Nanobody designs against a RidA family protein

The target was a RidA family protein: MKTIHTDKAPAAVGPYSQAKIAGGFLFASGQVPINPETATVIEGGIEAQTEQVCKNIEAVLTEAGTDFSKVVKTTCFLADINDFKAFNEVYANYFISKPARSCVAVKDLPLGVSVEVEIIAEV

The starting nanobody, numbered sequentially along its chain, was: QLQLVESGGGLVQPGGSLRLSCEASGSISSIIVMAWYRQAPGKQRELVAWIWREVITLYADSVKGRFTISRDNAKNTVYLQMNSLRPEDTAIYYCAASERVRGTIIRHWGKGTPVTVSS

All structures and binding outcomes here were predicted by a model, and none was measured in an assay.

The first design carried V33W in CDR1 and I105Y in CDR3, and showed a predicted loss of affinity against its parent, the starting nanobody. I105 had nestled among target V41, I42, E43, Q49 and V113. Tyrosine kept the backbone hydrogen bond to target G44 but rested against only V41 and G112. Both new residues bonded to the target L111 backbone, while binder W50 and G103 lost bonds to target A39 and Q49, respectively. The larger rings may have unsettled the fit.

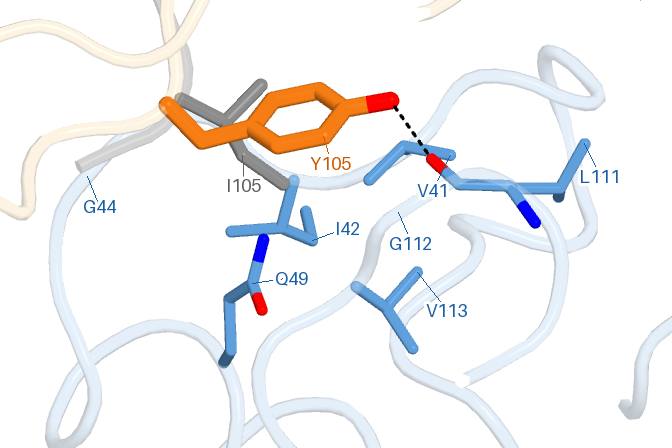
I105Y is shown with the old side chain gray, the new one orange, and target residues including V41, G44 and L111 blue. Here and below, any dashes link polar atoms that lie close in one sampled model; only those that persist from model to model count as bonds in the text.

In the model, V33Y, W52I and I106K appeared to leave the binder worse at binding. In CDR2, W52 had covered target L109, P110 and L111, whereas isoleucine reached only L111. Y33 added contact with target V41, and position 106 remained peripheral. Reduced cover of a hydrophobic loop was a plausible cause, though binder W50 and G103 also lost hydrogen bonds.

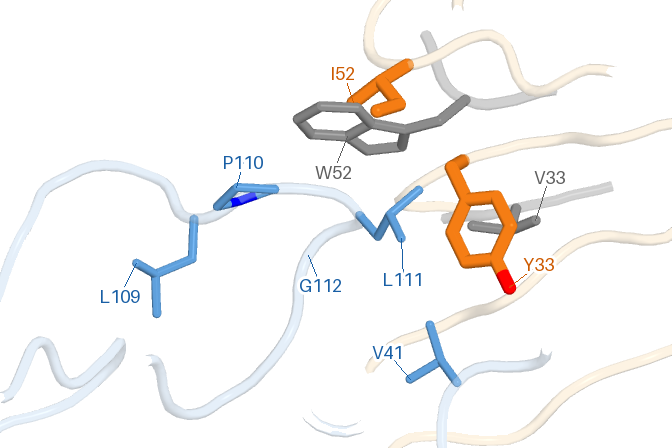
W52I and V33Y are shown with target V41, L109, P110 and L111.

Incorporating G103V alone was predicted to reduce affinity sharply. The backbone of this CDR3 glycine had hydrogen-bonded to target Q49 and S114. The variant could not be placed reliably on the target, so its contacts were unknown. Glycine may have allowed a close approach or a backbone turn that branched valine could not.

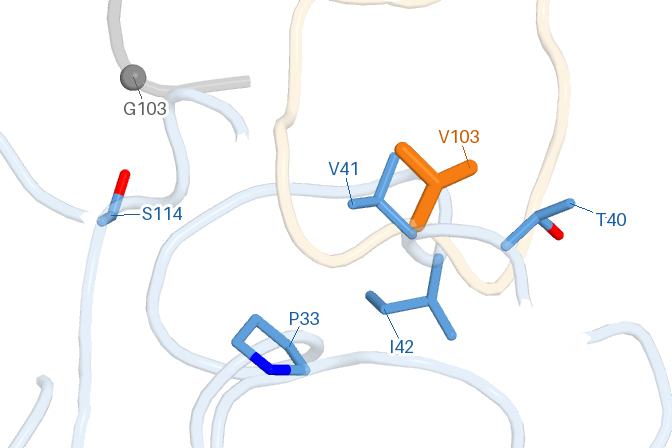
G103V is laid onto the parent's pose beside target P33, T40, V41, I42 and S114.

With I106T in CDR3, the binder was expected to bind more tightly. Both residues only grazed target E43, so the contacts did not explain the gain. A polar side chain may simply have suited the edge of the interface. This design became the parent.

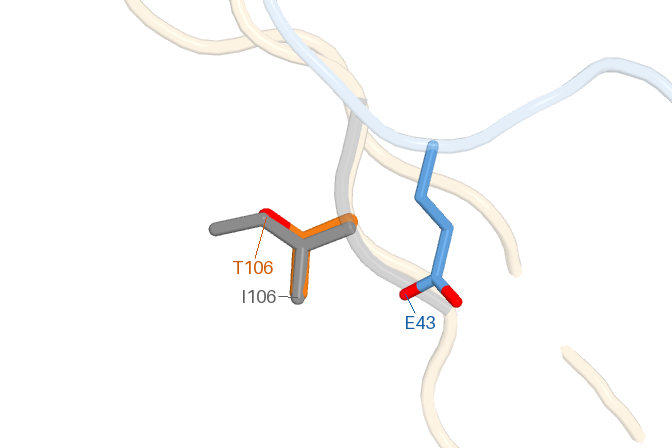
I106T is shown beside target E43.

Compared with that parent, the design carrying S98Y and R100K in CDR3 showed a predicted gain in affinity. S98 had made no lasting contact, but tyrosine reached target V41, lying against it and bonding to its backbone. K100 kept the arginine's bond to the target G112 backbone and traded contact with V113 for a bond to S114. Binder Y37 also replaced W50 in bonding to target A39. Either edit could have supplied the gain, and both were carried forward.

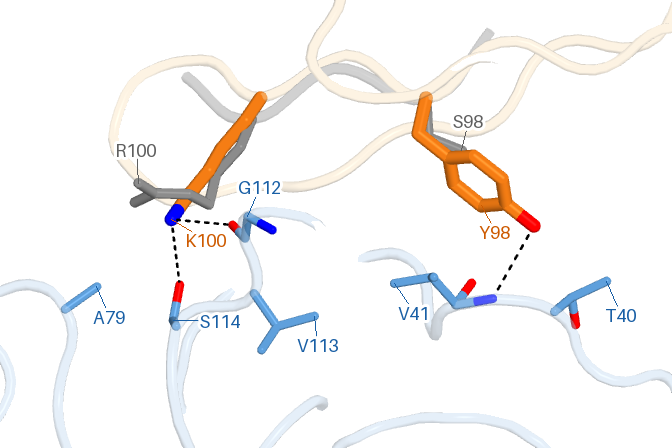
S98Y and R100K are shown with target V41, G112, V113 and S114.

S30N, R53G and Y98T appeared to make modelled binding much worse. Glycine removed the salt bridge from R53 in CDR2 to target D108, and threonine gave up the tyrosine's hold on target V41. Position 30 in CDR1 had no stable contact before or after. The losses at 53 and 98 were the likelier causes, but could not be separated.

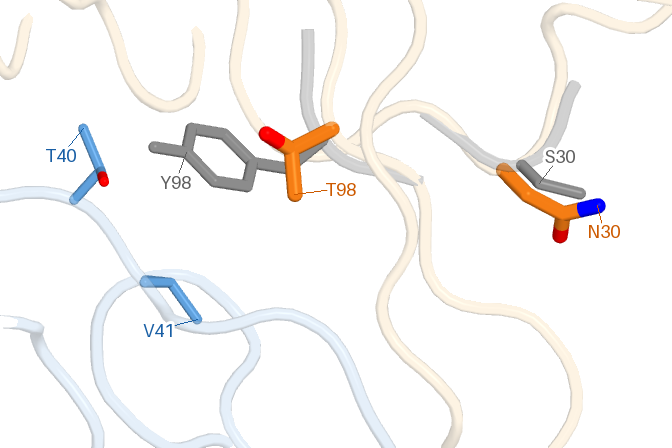
Y98T and S30N are shown with target T40 and V41.

Incorporating L58Y and Y98S was predicted to leave affinity about the same. S98 only brushed target V41, while Y58 in CDR2 kept the leucine's contact with target V13 and extended to A39. Binder W50 also regained its bond to target A39. These additions may have offset the loss of Y98, or that tyrosine may have mattered less than its contacts suggested. The parent was retained.

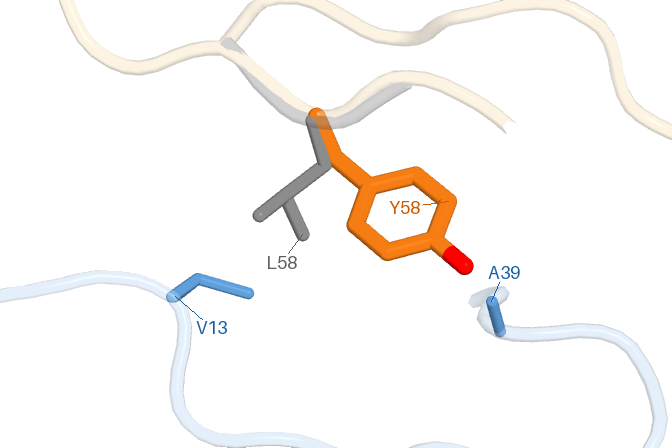
L58Y is shown with target V13 and A39, with the parent laid onto the new pose.

With T104K in CDR3, the binder was expected to bind about as tightly as before. Lysine lay against target G44 just as threonine had, suggesting that this contact depended little on side-chain length or charge. The edit was not kept.

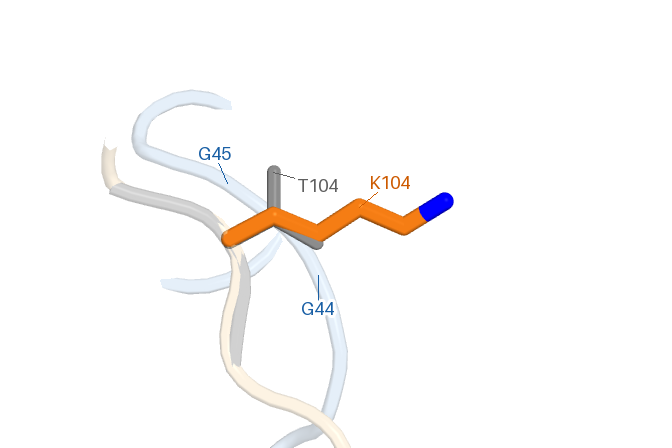
T104K is shown beside target G44 and G45.

Relative to the parent, the design carrying S29D and Y98T showed a large predicted loss of affinity. Neither residue at 29 in CDR1 engaged the target steadily. T98 again lost target V41, and binder Y37 let go of target A39. Since serine at 98 had been tolerated alongside L58Y, the missing ring might not have been the whole cause. Threonine's branching or the new charge at 29 could have contributed.

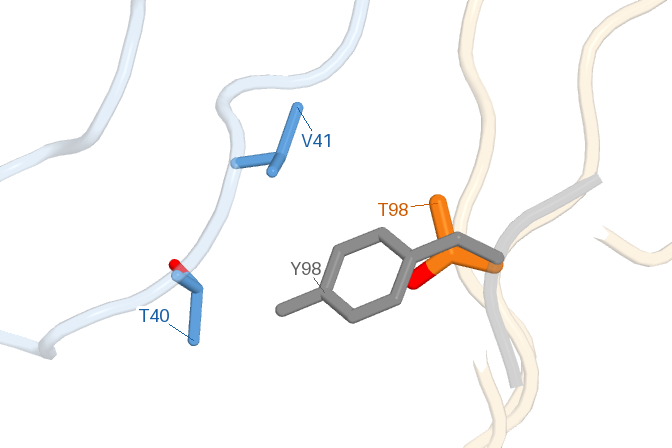
Y98T is shown beside target T40 and V41.

In the model, V33I, Y98D and K100D left the binder far worse at binding. Position 33 shifted from target L111 to V41. D98 only skimmed target V41, and D100 lost the lysine's hydrogen bonds to target G112 and S114. The aspartates may have been too short, and their charge poorly suited to a site already bearing acidic E43 and D108.

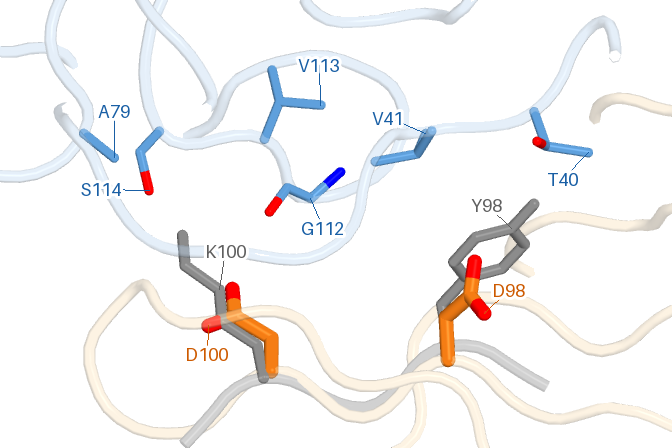
K100D and Y98D are shown with target V41, G112 and S114.

Incorporating T57S and L58A in CDR2 with R107S in CDR3 was predicted to boost affinity. R107 had formed a salt bridge with target E43 and hydrogen bonds with T40 and V41. Serine gave these up but held target E43 through both backbone and side-chain hydrogen bonds. A58 still touched target V13, and position 57 remained without steady contact. Binder W50 gained contact with target V13 and A39, and binder Q44 with target T38, although W52 lost some of its reach. Smaller side chains may have let the surfaces settle together differently. All three edits passed into the new parent.

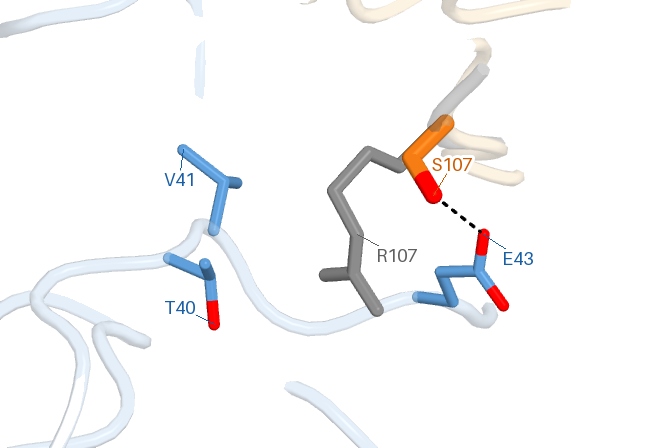
R107S is shown with target T40, V41 and E43.

With W50V, Y98N and I105R, the binder was expected to bind far less tightly. W50 in CDR2 had spanned target V13, A39 and L111, but valine reached only L111, and N98 lost target V41. R105 bonded to the backbone of target L111 and G112 while giving up the isoleucine's contacts with E43 and Q49. The new polar bonds apparently could not make up for so much lost packing.

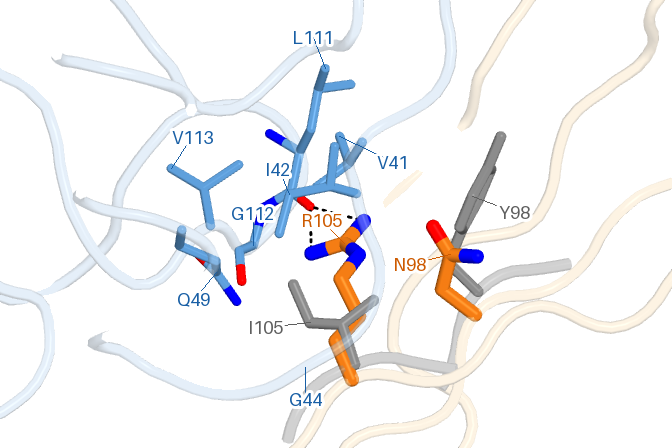
I105R and Y98N are shown with target V41, G44, Q49, L111 and G112.

Against the parent, the design carrying I32L in CDR1 showed a predicted loss of affinity. Both isomers touched target G112, but binder G103 and I105 lost their contacts with target Q49, even as V33 and K100 gained others. The change in branching may have shifted how CDR3 sat.

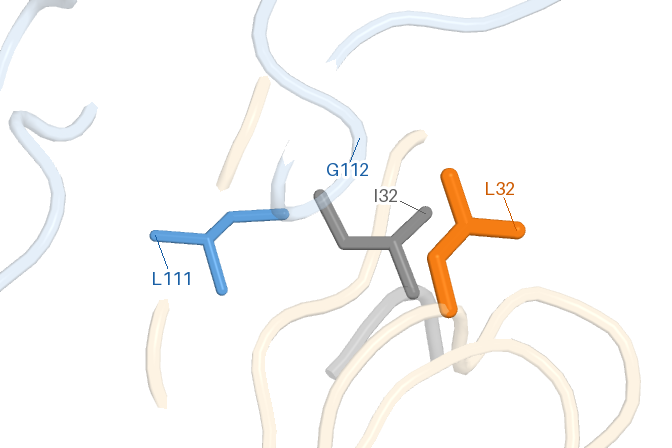
I32L is shown beside target L111 and G112.

R53Y and S107A appeared to weaken modelled binding. Y53 still touched and hydrogen-bonded to target D108, but could not form a salt bridge. A107 kept the backbone bond to target E43 and lost the one from the serine hydroxyl. Each edit removed a polar interaction with an acidic residue, and either could have been responsible.

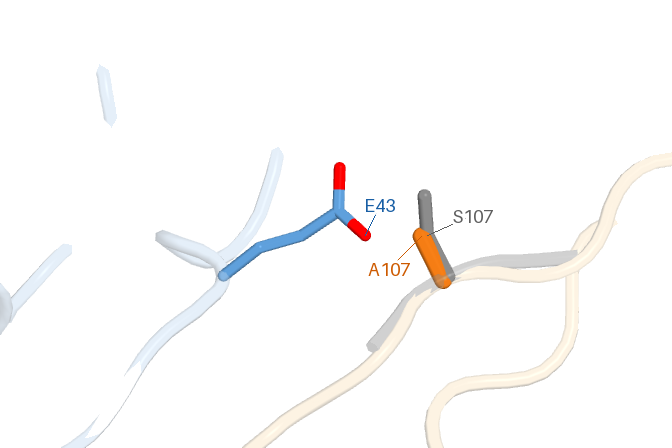
S107A is shown beside target E43.

Incorporating I105N alone was predicted to reduce affinity greatly. Asparagine kept the backbone bond to target G44 and added hydrogen bonds to Q49, G112 and S114, but lost the isoleucine's close fit against V41, E43 and Q49. This suggested that nonpolar packing mattered more here than hydrogen bonds, which must repay the cost of shedding water. The designs containing I105Y and I105R were consistent with that reading.

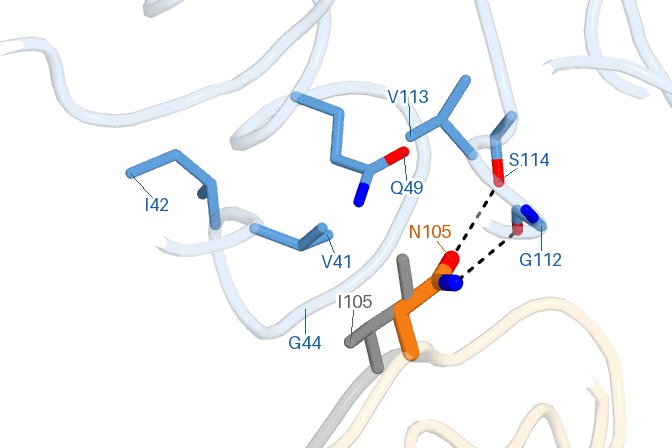
I105N is shown with target V41, G44, Q49, G112 and S114.

With I32T, R53G and K100R, the binder was expected to bind much less tightly. T32 lost contact with target G112, and G53 lost the salt bridge to target D108. R100 engaged target S114 in place of the G112 backbone. All three edits gave up a hold on the same target loop, so the damage may have been cumulative.

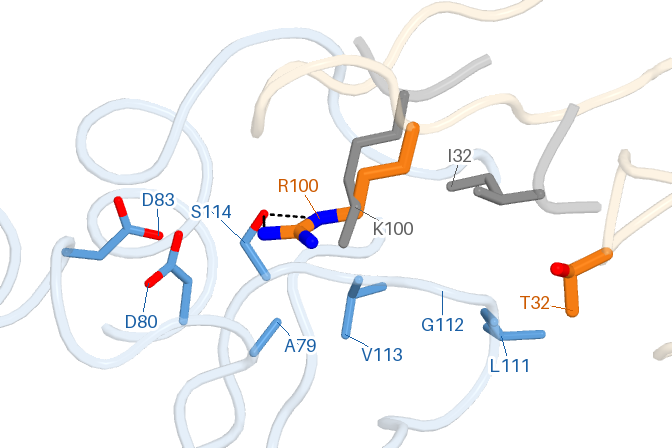
K100R and I32T are shown with target L111, G112, V113 and S114.

The best design overall carried T57S, L58A, S98Y, R100K, I106T and R107S. It was predicted to bind far better than the starting nanobody, with a confidently modelled interface.

Its sequence was: QLQLVESGGGLVQPGGSLRLSCEASGSISSIIVMAWYRQAPGKQRELVAWIWREVISAYADSVKGRFTISRDNAKNTVYLQMNSLRPEDTAIYYCAAYEKVRGTITSHWGKGTPVTVSS

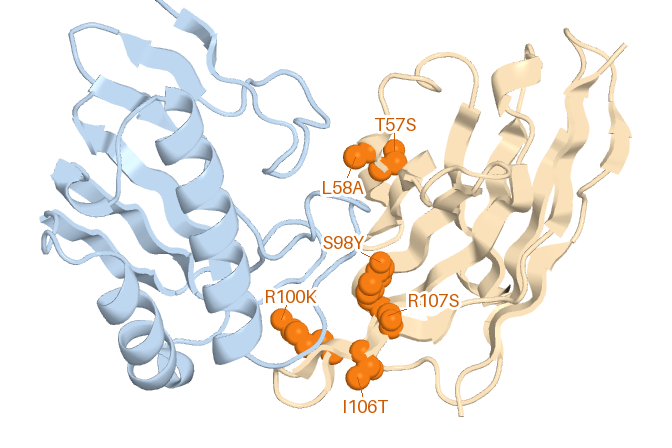
The final complex is shown with the target pale blue, the binder pale orange, and side chains that differ from the start as orange spheres.

Overall, the predictions favored a binder that gripped two target stretches, T38 to G44 and D108 to S114. Single edits gave the firmest guidance on the binder: glycine at 103 beside target Q49, isoleucine at 105 against target V41, E43 and Q49, isoleucine at 32 against target G112, and threonine over isoleucine at 106. Position 104 tolerated lysine.

Combined edits pointed less certainly to tryptophans at 50 and 52 around target L111, a positive arginine at 53 for target D108, tyrosine at 98 on target V41, and lysine at 100 for the target G112 backbone. They also favored a small residue at 58 and serine at 107 beside target E43. The predictions disfavored valine at 103, leucine at 32, and designs with threonine, aspartate or asparagine at 98 or aspartate at 100. They also ran against polar or bulky replacements at 105, even when these added hydrogen bonds.